Q: What is the target?

A: A bacterial DUF1540 domain-containing protein, or possibly one domain of it.

Q: Here is its sequence: MACGCGSTNGDGKKICDLVRSKGFEAMPTKVEHTIECTCGKEFKMTQLVQDCPHCGITYAVTPCSSDKKENIASCGENY

And here is the starting antibody Fv, numbered sequentially along each chain: VH: QVQLVESGGNVVQPGRSLRLSCTASGFTISDAFMHWVRQAPDKGLEWVAIILIVDSKKFYADSVKGRFTISRDNSKDTLYLQMNSLRAEDTAVYYCAKRFTTTPNSRAMDVWGQGTTVTVSS VL: DIQMTQSPSTLSASVGDRVTITCRASQSIYRMLAWYQQKPGKAPKLLIYKASYLESGVPSRFSGSGSGTEFTLTISGLQPDDFATYYCQQDYNWYTFGQGTKVEIK

Predicted structure:
């Protein structure tokens, strides 16, 4: 089980691309998180790549880092 | 049961305006991303527009940008498409569709209306 | 703009046949692809999302596969109800449909 490190450097788009390239985007997060989206609404994040159901901002996290809410990064809208 | 029903399709002359409606039942329209998709006679499907939930943000295909406006009235659970400056190439069956909400990792359209026909001809 | 190209445009088959429809994207869309079935005069119906996940109520004879730029829809044991037009759709960067594949009775 590989932890994504190196060039991602907390960049949500890089994290998302890495997770998708490995086919892990629908893998469950280690813990379900309640995310306070920048749109002002909350949603439950249960998978490694997921869109906010209210505004379409994409969020991503690597498998190894998915136990902590602060590791989940915004990728921008409809990424 | 979740259902979408379109109405307002008609035969109109080029340059005229038309407003389509899409009434939702079985869910609250303000809780979903909603689309318009059209299909010209004997042609494939073409995405037209989406309206999001927050701030009612709207996005359009280039072919309709500046002429069409998507909107909704949450008190009536009704989605609208205002079509201005209509052209012959806008002739199509217009469907409304709901974005798939069962799995957070999909953007597919799981519920579609039956469609309403717009014909733009002289 | 991501272009989606389906092949074949038309396919003739008999009940019981295994049919395969392909869809090619002009750039990688990872697994962000849906398949729809449309019968004449009817709205499209979602069959497959995320390239390979079956929508609720869709018969198990439908399956999808692929990632990146190449995708397939397979119908194992074609039934009379399956004669229809099938569309792929990318949902990675907004929305683009393939031109459709019509499956006809031989």
């Amino acid at each position: 089980m590989a932890c994504g490190c190196g060039s991602t450097n907390g960049d949500g788009k890089k994290i998302c691309d890495l997770v998708r390239s490995k086919g892990f985007e629908a893998m469950p997060t280690k813990v379900e998180h309640t995310i306070e989206c920048t749109c002002g609404k909350e949603f439950k994040m249960t998978q490694l790549v997921q869109d906010c159901p209210h505004c379409g901002i994409t969020y991503a996290v690597t498998p190894c880092s998915s136990d902590k809410k602060e590791n989940i990064a915004s990728c921008g809208e409809n990424y | 049961q979740v259902q979408l029903v379109e109405s307002g399709g008609n035969v109109v002359q080029p340059g005229r305006s038309l407003r389509l409606s899409c009434t939702a039942s079985g869910f609250t329209i303000s809780d979903a991303f909603m689309h318009w998709v059209r299909q010209a006679p004997d042609k494939g499907l073409e995405w037209v527009a989406i309206i999001l939930i927050v701030d009612s943000k709207k996005f359009y295909a280039d072919s309709v940008k500046g002429r069409f406006t998507i909107s909704r009235d949450n008190s009536k659970d009704t989605l609208y498409l205002q079509m201005n400056s209509l052209r012959a190439e806008d002739t199509a069956v217009y469907y409304c569709a709901k974005r798939f909400t069962t799995t957070p990792n999909s953007r597919a359209m799981d519920v579609w209306g039956q469609g309403t026909t717009v014909t733009v001809s002289s | 703009d991501i272009q989606m190209t389906q092949s074949p445009s038309t396919l003739s088959a008999s009940v019981g046949d295994r049919v395969t429809i392909t869809c090619r994207a002009s750039q990688s869309i990872y697994r962000m692809l849906a398949w729809y079935q449309q019968k004449p005069g009817k709205a499209p119906k979602l069959l497959i999302y995320k390239a390979s996940y079956l929508e609720s109520g869709v018969p198990s004879r439908f399956s999808g596969s692929g990632s990146g730029t190449e995708f397939t829809l397979t119908i194992s044991g074609l039934q009379p109800d399956d004669f229809a037009t099938y569309y792929c759709q990318q949902d990675y960067n907004w929305y683009t449909f393939g031109q459709g594949t019509k499956v006809e009775i031989k």

Where is the site?

A: It spans helical residues D17, R20 and S21, the stretch from T46 to G56, and nearby loops including E25 and E77 to Y79. None of these binders has been made or tested; structures and outcomes alike are computed.

Q: Assess whether L to K at position 52 of VH damages binding.

A: It doesn't; predicted binding improves, making this the best design so far. In CDR-H2, leucine rests against target C55, whereas lysine forms a salt bridge with target E77, which probably explains the gain. VH P104 and R107 also gain hydrogen bonds to the backbone of target D51 and N78, respectively.

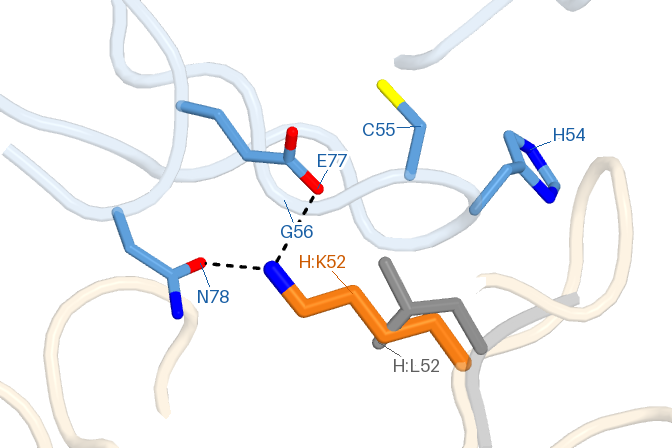
L to K at VH position 52 near target C55 and E77, with the old side chain gray, the new orange and the target blue. Here and below, any dashes link polar atoms that lie close in one sampled model; a bond that most other predictions lack is treated as absent in the text.

Q: Rate V to I at VH position 54 with Y to R at VL position 30: helps, hurts or neutral?

A: The pair hurts badly in the prediction. VH V54 nestles against target C39, K41, H54 and C55, while VL Y30 covers target R20 and S21. Afterwards the binder has no reliable placement, and this step cannot apportion blame.

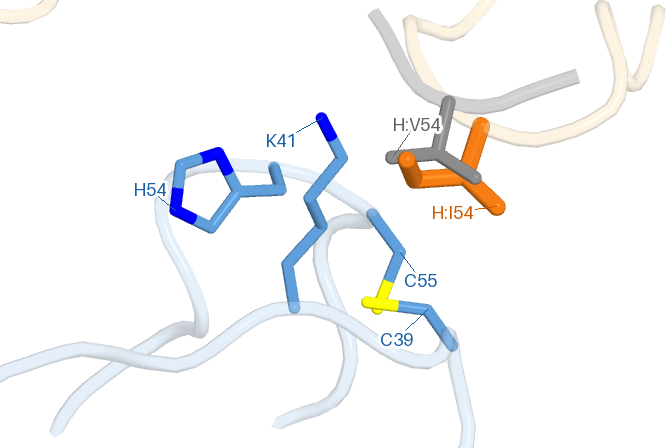
V to I at VH position 54, with target C39, K41, H54 and C55.

Q: Is Y to Q at VL position 30 harmful or helpful?

A: Very harmful, the prediction suggests. The CDR-L1 ring lying against target R20 and S21 is gone, and the binding mode becomes uncertain. Glutamine may lack the broad face that suits an arginine neighbor.

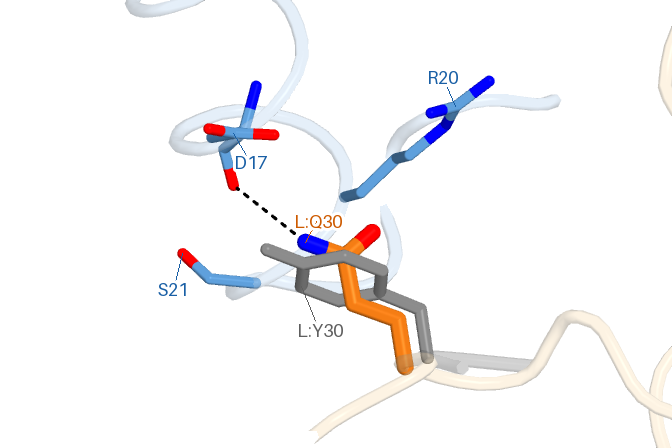
Y to Q at VL position 30, with target R20 and S21.

Q: Does P to E at VH position 104 with Y to M at VL position 30 improve binding?

A: No, a large predicted regression. The CDR-H3 proline sits against target Q47 and Q50 and shares a backbone hydrogen bond with D51. With it and the tyrosine replaced, no dependable complex emerges.

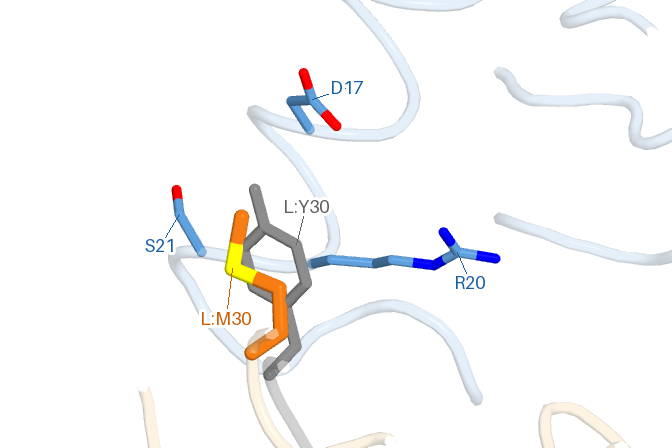
Y to M at VL position 30, with target R20 and S21.

Q: With F to L at VH position 33, would the binder hold more firmly?

A: No, far less firmly, as modelled. The CDR-H1 phenylalanine spans target P53 to G56, while leucine reaches only C55. Backbone hydrogen bonds from VH V54 to target H54 and VH P104 to target D51 also vanish, suggesting the ring helps seat neighboring loops.

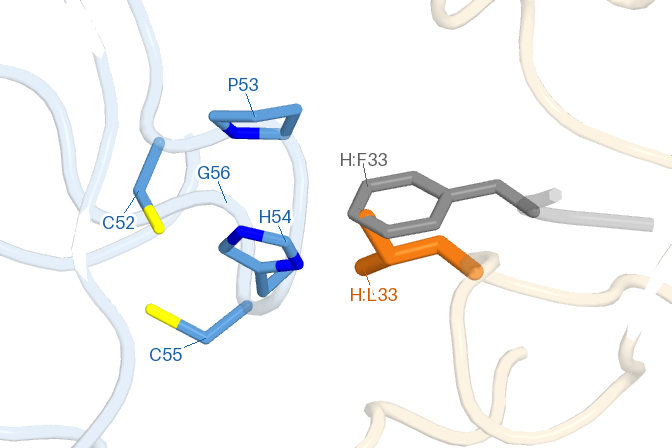
F to L at VH position 33, with target P53 to G56.

Q: Assess whether Y to N at position 30 and Y to I at position 53, both in VL, damage binding.

A: They do; predicted binding suffers greatly. VL Y53 only grazes target A26, so losing Y30 against R20 and S21 is the likelier cause, but the variant's placement is too uncertain to tell.

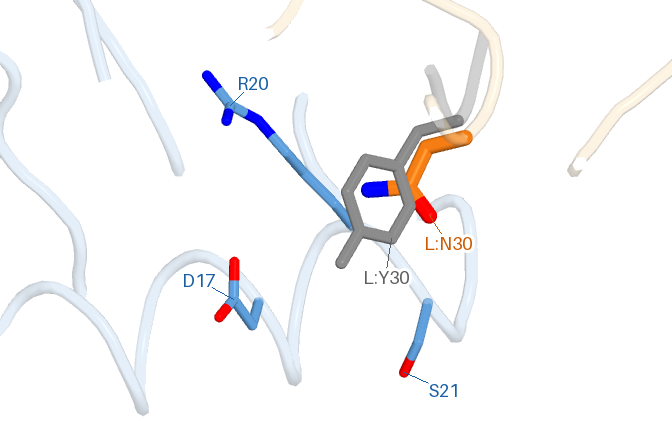
Y to N at VL position 30, with target R20 and S21.

Q: Rate F to L at both VH positions 33 and 59.

A: It hurts predicted binding. Leucine 33 merely brushes target P53, position 59 loses its faint touch on E77, and the backbone bond from VH P104 to target D51 goes. The contacts don't explain why this costs less than changing position 33 alone.

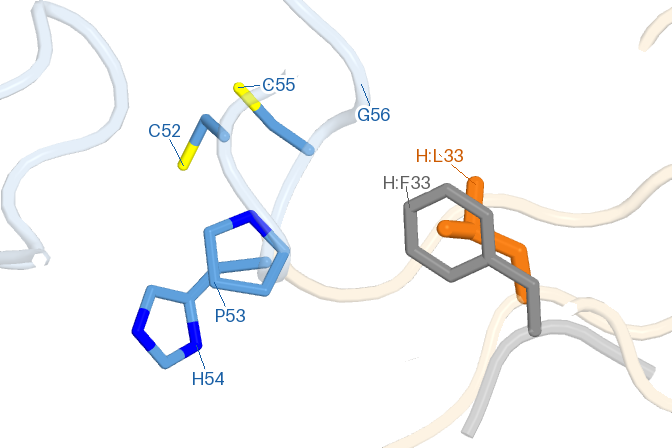
F to L at VH position 33, with target P53 to G56.

Q: Is R to I at VL position 31 harmful or helpful?

A: Harmful, by the prediction. Arginine skims target R20, K22, G23 and E25; isoleucine settles against E25, perhaps a poor partner for a nonpolar group. VH I53, P104 and R107 also lose hydrogen bonds to the target's backbone.

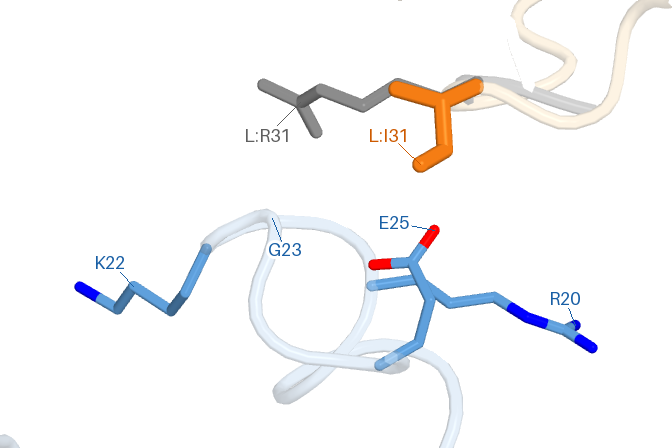
R to I at VL position 31, with target R20, K22, G23 and E25.

Q: Does Y to L at VL position 30 represent an improvement?

A: No, a steep computed regression. Without the ring on target R20 and S21, the binder's position is unresolved. Hydrophobicity alone seems insufficient here.

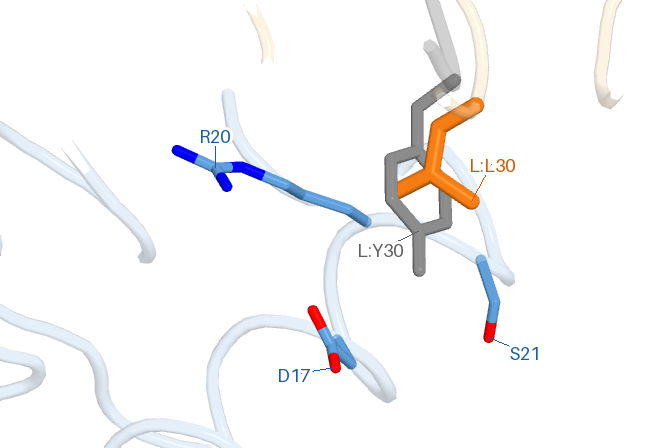
Y to L at VL position 30, with target R20 and S21.

Q: Would Y to R at VL position 30, by itself, give a firmer hold?

A: No, a much weaker predicted hold, with no trustworthy placement. Arginine would put positive charge beside target R20, though neutral replacements also fail, so the missing ring may matter more. This substitution could account for the second step's loss, leaving the isoleucine at VH position 54 unjudged.

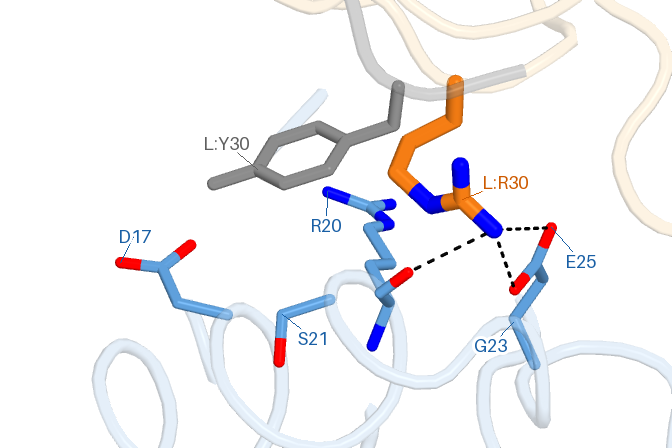
Y to R at VL position 30, with target R20 and S21.

Q: Assess whether I to V at position 53 and T to D at position 103, both in VH, damage binding.

A: They don't; predicted binding improves, and both join the lysine in the best design so far. Valine keeps isoleucine's contact and backbone hydrogen bond with target H54, and aspartate, like threonine, just grazes Q47. VH N105 gains a hydrogen bond to the backbone of target V49, so the benefit may be indirect. Neither substitution can be credited alone.

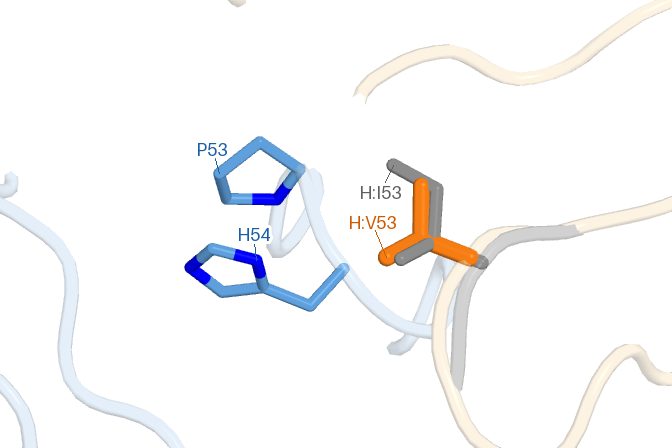
I to V at VH position 53, with target P53 and H54.

Q: Rate P to L at VH position 104 with Y to N at VL position 30.

A: It hurts, according to the prediction. Leucine retains proline's contacts with target Q47 and Q50, but asparagine keeps R20 and loses S21. VL R31 loses a hydrogen bond to the backbone of target R20, and a new one from VL Y95 to target N78 apparently doesn't compensate.

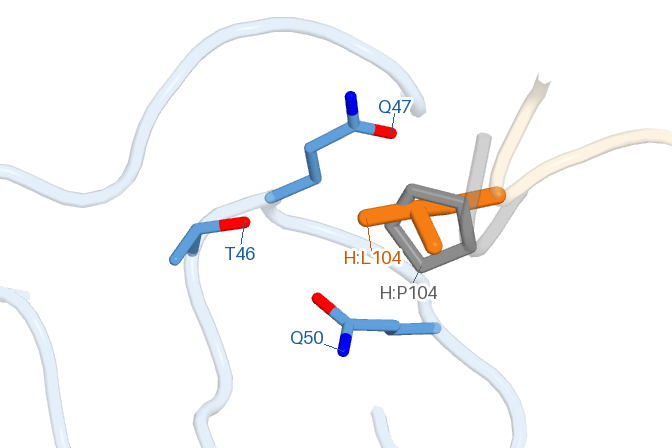
P to L at VH position 104, with target Q47 and Q50.

Q: Is D to G at VH position 103 with Y to R at VL position 92 harmful or helpful?

A: Neither, as computed, so neither is kept. The CDR-L3 tyrosine lightly touches target D17, R20, N78 and Y79; arginine brings like charge near R20. Glycine gives up the slight Q47 contact, VH P104 leaves target Q47 and Q50, and VH N105 trades its bond to target E25 for contact with Q50. This region seems able to rearrange.

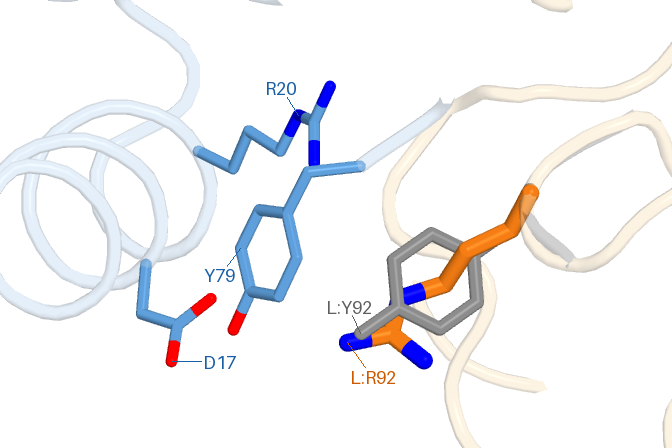
Y to R at VL position 92, with target D17, R20 and Y79.

Q: Does K to E at VH position 57 with Y to R at VL position 92 improve binding?

A: No; predicted binding is about the same, and the best design so far stands. Glutamate replaces a salt bridge to target E77 with like charge, and arginine again approaches target R20. VH K52 now also lies against E77, possibly cushioning the loss.

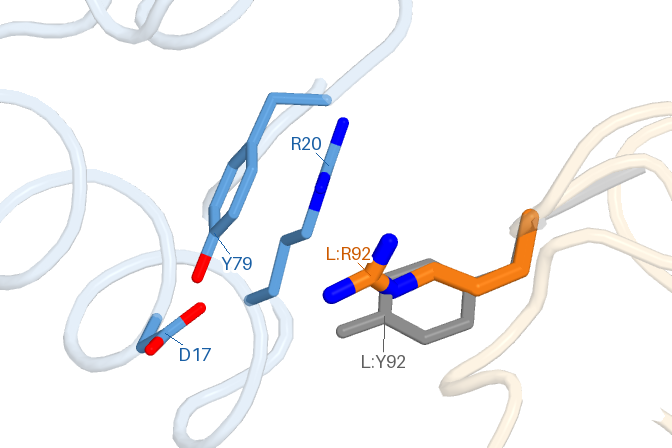
Y to R at VL position 92, with target D17, R20 and Y79.

Q: With D to E at VH position 55 and Y to L at VL position 92, would the binder hold more firmly?

A: Yes, more firmly in the prediction, and both are kept. Neither acidic residue touches the target consistently, and leucine keeps tyrosine's light contacts except with D17. VH F33 loses contact with target C55, and VL R31 its bond to target R20. The contacts don't explain the gain.

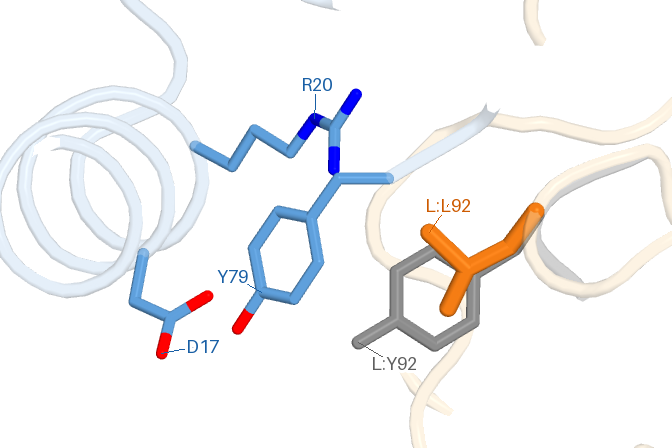
Y to L at VL position 92, with target D17, R20 and Y79.

Q: Which design is best overall?

A: That last one, carrying VH K52, V53, E55 and D103, and VL L92. It is predicted to bind far better than the start, with a confidently modelled interface.

Its sequence is: VH: QVQLVESGGNVVQPGRSLRLSCTASGFTISDAFMHWVRQAPDKGLEWVAIIKVVESKKFYADSVKGRFTISRDNSKDTLYLQMNSLRAEDTAVYYCAKRFTTDPNSRAMDVWGQGTTVTVSS VL: DIQMTQSPSTLSASVGDRVTITCRASQSIYRMLAWYQQKPGKAPKLLIYKASYLESGVPSRFSGSGSGTEFTLTISGLQPDDFATYYCQQDLNWYTFGQGTKVEIK

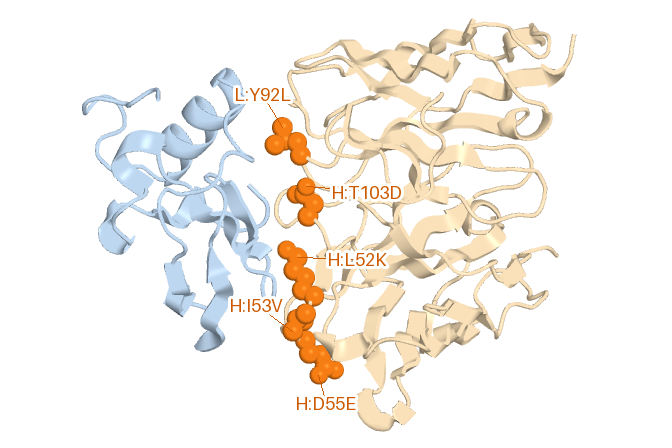
The final complex, with the target pale blue, the binder pale orange and side chains differing from the start as orange spheres.

Q: What does this target want from a binder?

A: The predictions favor aromatic rings at VL position 30, against target R20 and S21, and VH position 33, against P53, H54 and G56. They also favor lysine at VH position 52, paired with target E77.

Other modelled supports are the backbone bonds from VH V53 and V54 to target H54, and VH P104 against Q47 and Q50. VH R99 and R107 bridge to target D51, while VL M32 and W94 meet R20 and N78, though these four are never varied.

VH positions 55, 57 and 103 and VL position 92 look more tolerant, judging only from paired substitutions. The predictions argue against isoleucine at VL position 31 and, most strongly, against giving up VL Y30 or VH F33.